# Mutating a minibinder against a Streptomyces vWA domain-containing protein

The target is a vWA domain-containing protein from Streptomyces.

Target sequence: MGDPSRGVVLPVYVAADESSSMQPYTHDLNMGLAALHAALLGEPMAASKVRMAVVGFADMPVLRLPLTDLRDVEALPELQPMGMTCYGTLFDFLREQIPHDVVSLRAESLRVVRPVVFFMTDGMPTDDWQPAYRRLTDRQALPAAPHIIACGIGGADASVVADIASVPEFGFIARETVDLGSAIGRFFSSLTRSVVASATSIAAGIPELVVERPEGFRLAIDEV

Starting minibinder sequence: MSDNPDDLDNDDLDWVQLVAQMVIDYLRRARRGELSLDERVERLGTILKGYKKFKDKMDPELKAEIEELAEEYERLKEERDRRRGRRR

In silico complex, binder last:
């Protein structure tokens, strides 16, 4: 019988919209990432249970940070908004990347729980994304299909955000009264608290994904 | 054990299926010329790590396919090393 104390990790993928409409908010994006990194480092128990990747997406996804232990990273790479808003290329990228990461972690004798994607967008997709979404989320075809938390800001469509969320309670849309820079900050604050809470649940021995609604957001499904 | 959206437990993961899917994806992309030398080495390396971990659960056809890829992996690593040594 093996040692039941093997480390348990949650793979977290931060998928952030890097389309050109986000260019005026480059500073807000990168401050949010820096704050996330600093906050996780301030929670050593949580940091030990998390492996995080950062994927910027526009025309094509860019793996800005490969899945890693943030304690091993001095500074997160910066997002560089440019291009169109394509969801399908992101979803196909994740469909391939997630199995590689999960198998690699398991080969290191880590227990790997179901990955989670935090998806944030400010616009309407410009591509036919639904086939790639189905490939990513079909648990029969992809055993490591992730939970997806979807957050829409700015011009994002509530019905699209609700469809992308893996369940209705994971889809959020910013209230019109929250400016876009503030919405970005609140997304990253919510992501940070959710990851810390989920890591704490893992450390308690009964892993449960804890999702905290961003301040000033509402459920996307309620707007549809 | 149910499909609860708040449940992080992945006891239902089929690791053999994940490795098999990685093989399918690798072959498709490599045949289309979509992978650089470094990417091919990285992808095959991960497949072989999964193989080492789970091979006792794999059928003979999948094992044979991965064993052929192991030979390719070694050739590609040697080619990568030659390219890096040549630049030094």
């Amino acid at each position: 019988m093996g040692d039941p104390s093997r480390g348990v990790v949650l793979p977290v993928y931060v998928a952030a919209d890097e389309s050109s409409s986000m260019q005026p908010y480059t500073h807000d994006l990168n401050m949010g990432l820096a704050a996330l990194h600093a906050a996780l480092l301030g929670e050593p128990m949580a940091a030990s249970k998390v492996r995080m990747a950062v994927v910027g997406f526009a025309d094509m996804p860019v793996l800005r940070l490969p899945l890693t232990d943030l304690r091993d990273v001095e500074a997160l790479p910066e997002l560089q908004p440019m291009g169109m808003t394509c969801y399908g290329t992101l979803f196909d990228f994740l469909r391939e990347q997630i199995p590689h990461d999960v198998v690699s972690l398991r080969a290191e004798s880590l227990r790997v729980v179901r990955p989670v994607v935090f998806f944030m967008t400010d616009g309407m997709p410009t591509d036919d994304w639904q086939p790639a979404y189905r490939r990513l989320t079909d648990r029969q075809a992809l055993p490591a299909a992730p939970h997806i938390i979807a957050c829409g800001i700015g011009g994002a469509d509530a019905s699209v955000v609700a469809d992308i969320a893996s369940v209705p309670e994971f889809g959020f849309i910013a209230r019109e009264t929250v400016d876009l820079g503030s919405a970005i900050g609140r997304f990253f604050s919510s992501l940070t608290r959710s990851v810390v809470a989920s890591a704490t649940s893992i450390a308690a021995g009964i892993p449960e994904l804890v999702v905290e609604r961003p301040e000033g957001f509402r459920l996307a499904i309620d707007e549809v | 054990m149910s499909d609860n959206p708040d449940d992080l437990d992945n006891d239902d993961l089929d690791w053999v299926q994940l490795v098999a899917q990685m093989v399918i994806d690798y072959l498709r992309r490599a045949r289309r010329g979509e992978l650089s030398l470094d990417e091919r080495v990285e992808r095959l390396g991960t497949i072989l790590k999964g193989y080492k971990k789970f091979k006792d659960k794999m059928d003979p056809e999948l094992k044979a396919e991965i064993e052929e890829l192991a030979e390719e992996y070694e050739r590609l690593k040697e080619e990568r090393d030659r390219r890096r040594g040549r630049r030094r």

All structures here are models, and every effect on binding comes from a computed interface score rather than an experiment.

Round 1. Leu18Ile in the binder's first helix, together with Thr46Leu in its second, lowered predicted affinity, and neither mutation was kept. Leu18 had rested against the target's Pro99, Pro143 and Ala144, whereas isoleucine reached only Pro143. Thr46 had touched the target's His100, Val103 and Ser104, and leucine lost Val103. The binder's Asp11 gained salt bridges to the target's Arg114 and Arg139, but these apparently did not offset the poorer packing. The two mutations' effects could not be separated.

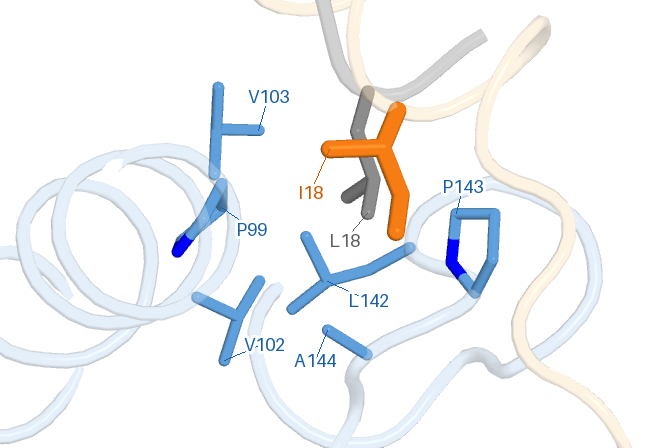
Leu18Ile near the target's Pro99, Pro143 and Ala144, with the old side chain gray, the new one orange and target residues blue. Here and below, any dashes link polar atoms that lie close in one sampled model; the text goes by what most predictions agree on, which may be fewer bonds.

Round 2. Asp25Pro, in the first helix, was predicted to diminish binding greatly. Asp25 had formed a salt bridge with the target's Arg95, and the variant could not be placed reliably on the target. Proline removes the charge and lacks the backbone NH that a helix needs for hydrogen bonding, so it may have damaged both the contact and the helix.

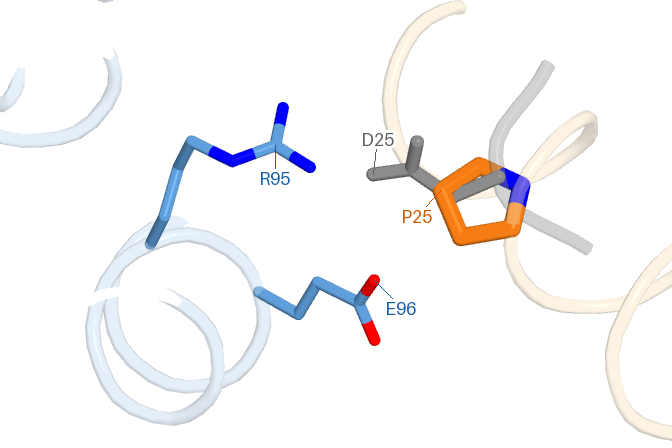
Asp25Pro beside the target's Arg95 and Glu96.

Round 3. Asp3Trp, in the binder's N-terminal loop, was paired with Leu18Trp, and the predicted effect was strongly negative. Asp3 had no consistent partner on the target, while Leu18 sat against its Pro99, Pro143 and Ala144. No trustworthy binding arrangement emerged. Tryptophan may have been too bulky for leucine's place, although Asp3Trp could also have contributed.

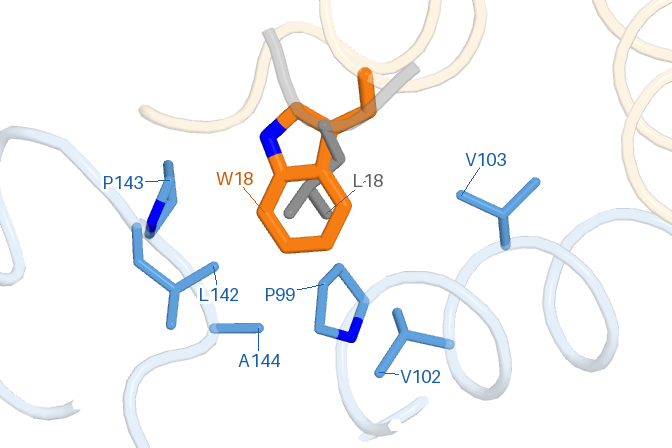
Leu18Trp among the target's Pro99, Val102, Val103, Pro143 and Ala144.

Round 4. With Leu8Ile, in the N-terminal loop, predicted affinity was essentially unchanged, and the starting sequence remained the best design so far. Leucine had touched the target's Val113, and isoleucine instead met Val112, Arg114 and Ala144. The binder's Glu42 also picked up the target's His100. The loop seemed able to trade one set of contacts for another of similar value.

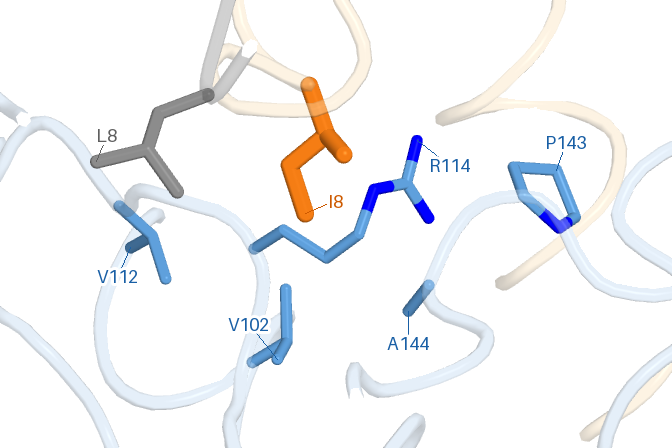
Leu8Ile near the target's Val112, Arg114 and Ala144, with the old binder laid onto the new pose.

Round 5. Predicted affinity fell sharply with Thr46Glu, in the second helix. Threonine had fitted against His100, Val103 and Ser104 on a target helix, but with glutamate the model found no dependable way to dock the binder. A longer, charged side chain probably suited this close-packed spot poorly, since shielding a carboxylate from water is costly.

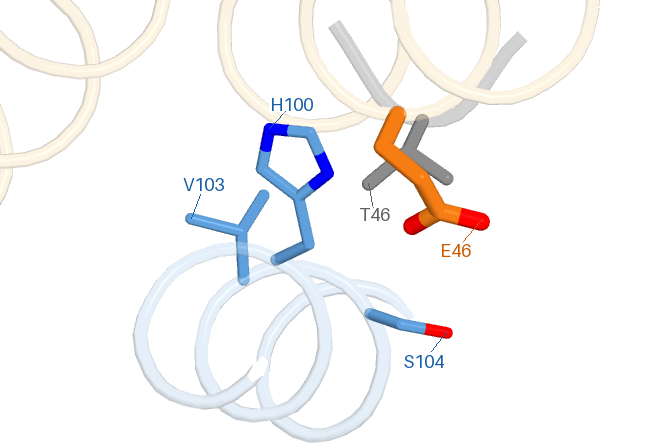
Thr46Glu facing the target's His100, Val103 and Ser104.

Round 6. The combination of Leu18Arg and Arg43Gln, the latter in the second helix, was far inferior by the score. Leu18 had covered a nonpolar patch of the target, and Arg43 had leaned on the target's His100. The variant's position on the target was uncertain. Placing a charge against prolines and alanine was a plausible cause, but so was losing Arg43.

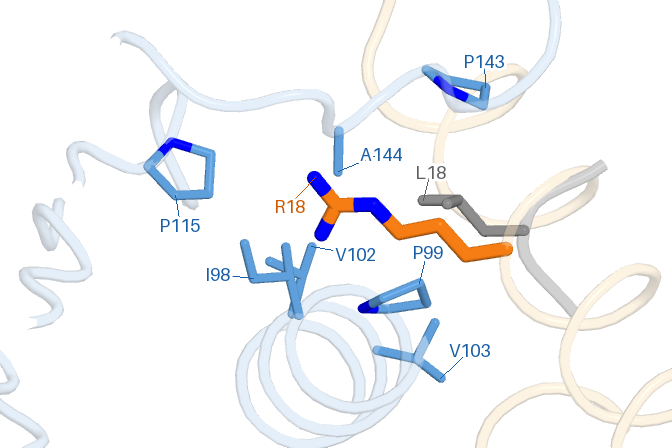
Leu18Arg near the target's Pro99, Val102, Pro143 and Ala144, with the variant laid onto the earlier design's pose.

Round 7. Gln21Ala, in the first helix, had a negative predicted effect. Gln21 had only grazed the target's Arg95 and Ala141, and alanine kept just a faint contact with Arg95. The larger losses lay nearby. The binder's Gln17 gave up its hydrogen bonds to the backbone of the target's Gln140 and Ala141, and the binder's Leu13 left the target's Pro143. Gln21 may therefore have helped seat its neighbors despite touching little itself.

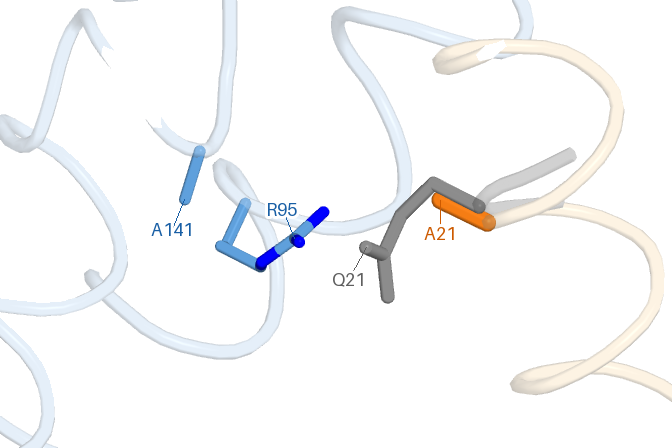
Gln21Ala near the target's Arg95 and Ala141.

Round 8. Predicted affinity was lower with Leu18Tyr. Tyrosine kept leucine's contacts with the target's Pro99, Pro143 and Ala144, added Leu142, and hydrogen-bonded to the backbone of Ala144. However, the binder's Gln17 lost its hydrogen bonds to the target backbone, and its Val19 lost the target's Val103. The larger ring seemingly made its own contacts at its neighbors' expense, which shows why a mutation must be judged across the whole interface.

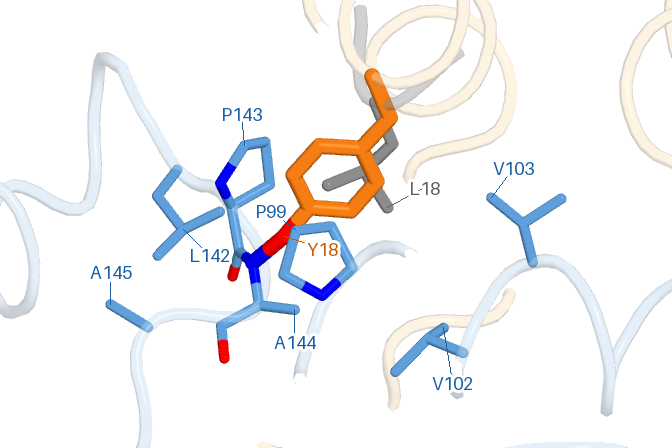
Leu18Tyr among the target's Pro99, Leu142, Pro143 and Ala144.

Round 9. Leu8Ile with Leu13Pro, near the start of the first helix, was predicted to diminish binding. Ile8 kept the target's Val113 and reached Pro207, Glu208 and Leu209. The binder's Pro13 kept the target's Pro143 and added Ala144, but its Gln17 lost the hydrogen bond to the target's Ala141. Because Leu8Ile alone had been neutral, the proline or the pairing was the likely cause, perhaps through an altered backbone.

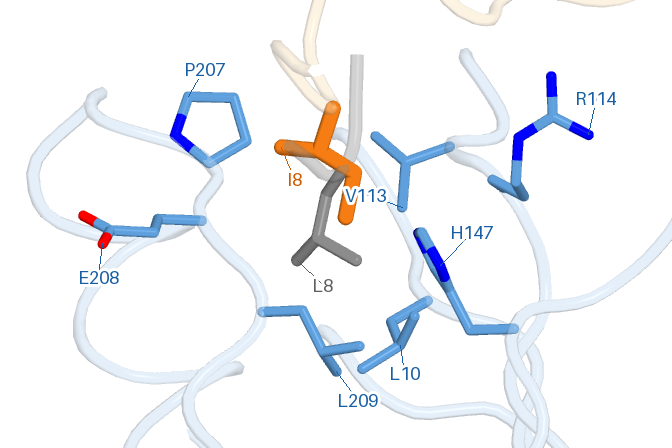
Leu8Ile near the target's Val113, Pro207, Glu208 and Leu209.

Round 10. The predicted effect of Arg43Leu was strongly negative. Arginine had lain against the target's His100, and with leucine no reliable complex was modelled. The target's acidic Glu96 lies nearby, so the positive charge may have mattered more than the packing suggested.

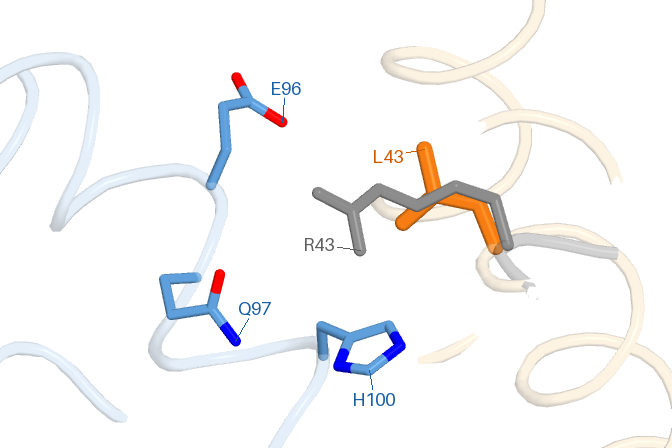
Arg43Leu near the target's Glu96, Gln97 and His100.

Round 11. Asp12Gln, early in the first helix, made predicted affinity much lower. Asp12 had held no steady contact with the target, yet the variant could not be docked with confidence, so the contacts did not explain the result. One possibility is that a negative charge helped near the target's Arg106 and Arg114.

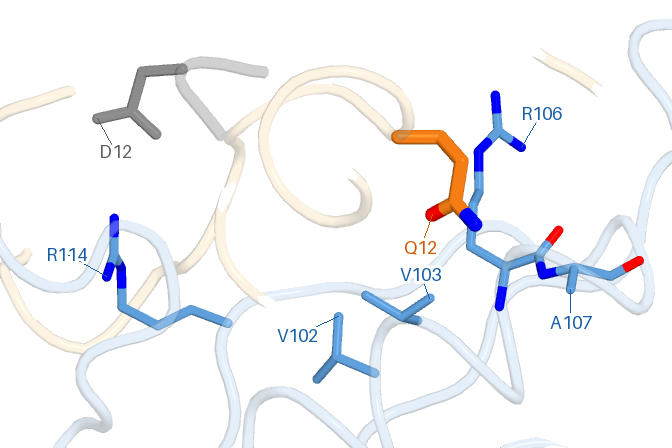
Asp12Gln near the target's Arg106 and Arg114, with the variant laid onto the earlier design's pose.

Round 12. Leu18Val plus Thr46Ile was inferior by the score. Valine kept the target's Pro99 and Pro143 but lost Ala144, while isoleucine kept His100 and Val103 but lost Ser104. The binder's Gln17 hydrogen bonds and Val19 packing disappeared too. As in round 1, neither mutation was isolated, but the pattern suggested that these sites needed a particular shape as well as suitable chemistry.

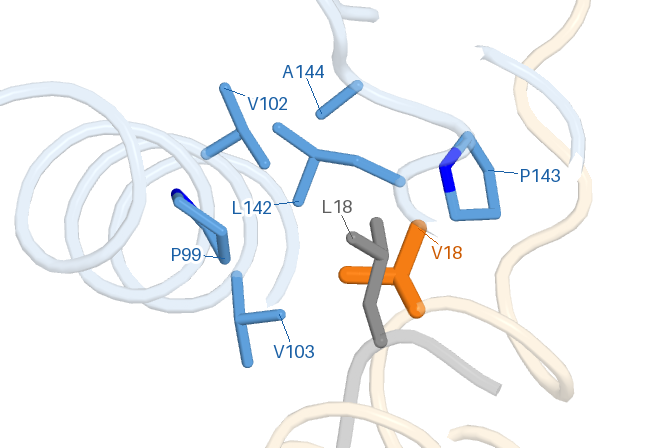
Leu18Val near the target's Pro99, Pro143 and Ala144.

Round 13. Arg43Tyr brought a steep fall in predicted affinity. An aromatic ring might in principle replace arginine's packing against the target's His100, but the model gave no credible placement for the binder. Glutamine, leucine and tyrosine all removed this positive charge, which supported the inference that it mattered.

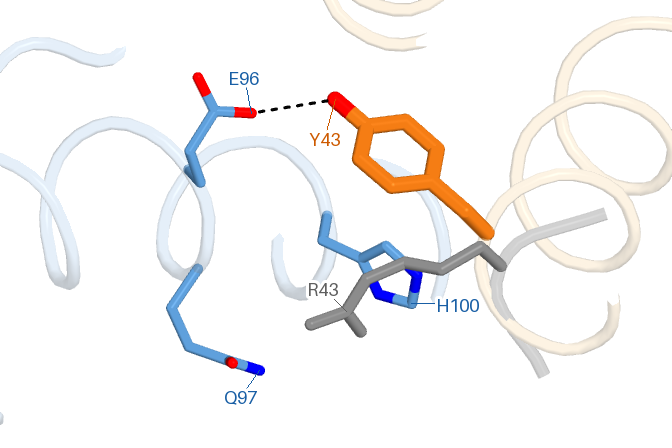
Arg43Tyr beside the target's Glu96, Gln97 and His100.

Round 14. Predicted affinity fell with Asp25Asn. The salt bridge to the target's Arg95 vanished, and asparagine found no lasting partner. The binder's Gln17 also lost its hydrogen bonds and its packing on the target's Pro143. Asparagine is nearly the same size as aspartate, so this comparison pointed to the charge more cleanly than the proline had.

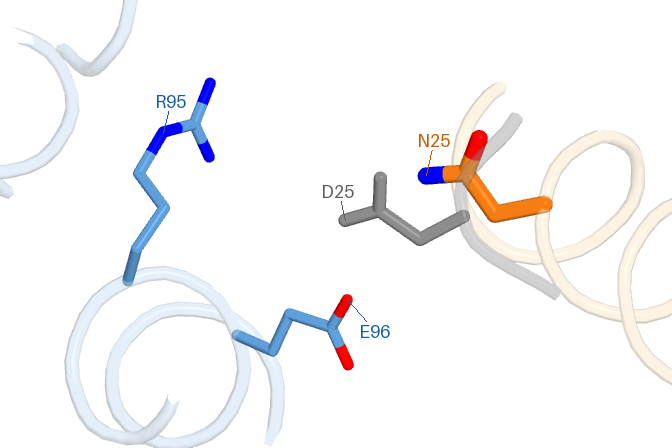
Asp25Asn beside the target's Arg95 and Glu96.

Round 15. Met22Leu, in the first helix, was predicted to boost binding and was carried forward in the best design so far. Leucine touched the same target residues as methionine: Pro99, His100 and Val103. The binder's Trp15 gained the target's Val112, while its Arg43 left the target's His100, further suggesting that this packing was not arginine's main role. Leucine is less flexible than methionine and may have filled the site more snugly, although the contacts alone did not establish this.

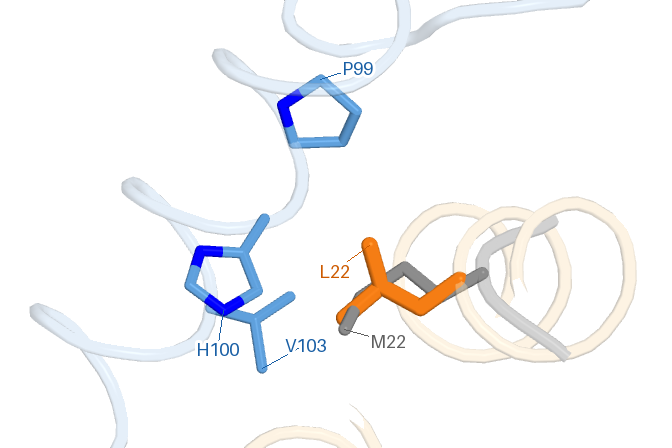
Met22Leu against the target's Pro99, His100 and Val103.

Round 16. Gln21Tyr and Glu42Thr, in the first and second helices respectively, had a strongly negative predicted effect relative to the Met22Leu design and were discarded. Where glutamine had made only glancing contact, tyrosine hydrogen-bonded to the target's Arg95 and packed against Pro99 and Leu142. Glu42 had rested on the target's His100, which threonine scarcely reached. The binder shifted, its Arg28 lost a salt bridge to the target's Glu96, and its Thr46 left the target's Ser104. That shift probably outweighed the new contacts, but either mutation could have caused it.

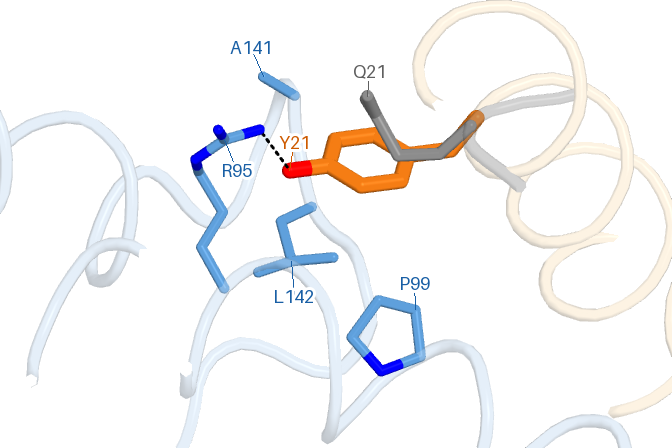
Gln21Tyr near the target's Arg95, Pro99, Ala141 and Leu142.

Round 17. Leu13Gly in the first helix and Phe54Asp in the second made predicted affinity rise substantially, and both joined Met22Leu in the best design so far. Leu13 no longer had a steady target contact by this stage, and glycine made none either. Phe54 had packed on the target's Arg106, whereas aspartate formed a salt bridge with it. In the binder's loop, Pro5 and Asp6 gained backbone hydrogen bonds to the target's Arg114. Aspartate plausibly complemented this basic surface, and glycine may have freed the loop to settle, but neither was tested alone.

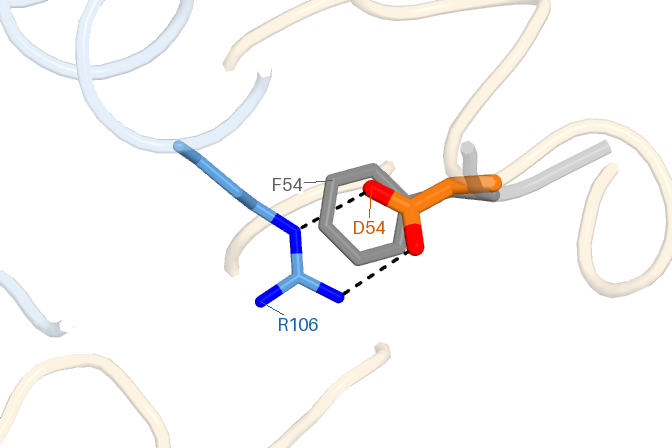
Phe54Asp beside the target's Arg106.

Round 18. The Leu8Tyr variant was inferior by the score to the round 17 design and was not kept. In that design, Leu8 nestled among the target's Val102, Val112, Val113, Arg114 and Ala144, with a backbone hydrogen bond to Val112. Tyrosine retained only Val113 and Arg114, and the binder's Pro5 and Asp6 lost their hydrogen bonds to the target's Arg114. The ring was probably too large for a site that had earlier tolerated isoleucine.

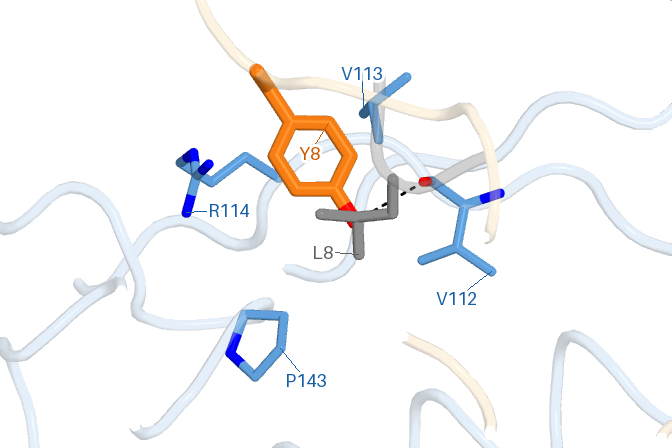
Leu8Tyr near the target's Val112, Val113 and Arg114, with the old binder laid onto the new pose.

The best design overall came from round 17 and carried Leu13Gly, Met22Leu and Phe54Asp. Its predicted affinity was much higher than that of the starting design, and its interface was modelled with confidence.

Final sequence: MSDNPDDLDNDDGDWVQLVAQLVIDYLRRARRGELSLDERVERLGTILKGYKKDKDKMDPELKAEIEELAEEYERLKEERDRRRGRRR

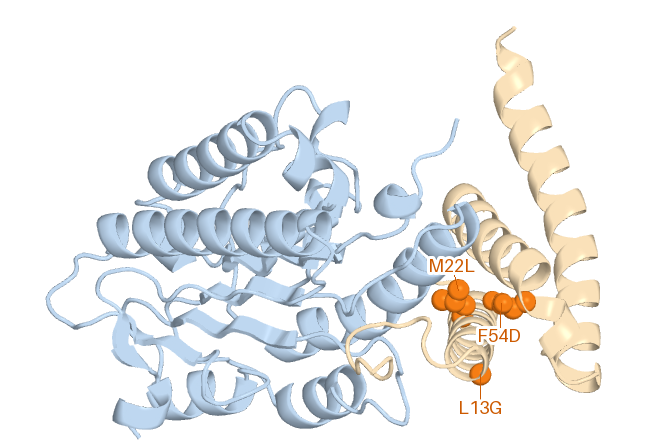
The final complex, with the target pale blue, the binder pale orange and side chains that differ from the start shown as orange spheres.

For this target, the predictions favored a closely fitted nonpolar center. The binder's Trp15, Leu18, Val19 and Leu22 covered the surface around the target's Pro99, Val102, Val103 and Pro143. Leucine did best among the residues tried at binder positions 18 and 22, as did the small, uncharged threonine at 46. Position 8 suited an aliphatic side chain. Hydrogen bonds to the target backbone, from Gln17 and the N-terminal loop, accompanied the better designs, and Gln21 appeared worth keeping beside Gln17.

Around that center, the predictions favored complementary charges. In the final model, the binder's Asp25 paired with the target's Arg95, and its Arg28, Arg29 and Arg43 paired with the target's Glu96. The binder's Asp9, Asp12 and Asp54 all engaged the target's Arg106, while Asp6 and Asp7 met the target's Arg114 and Arg111. The predictions argued against removing the charge at binder positions 12, 25 or 43, putting proline at 25 or glutamate at 46, and adding aromatic bulk at 8 or 18, where a larger side chain tended to cost its neighbors their contacts.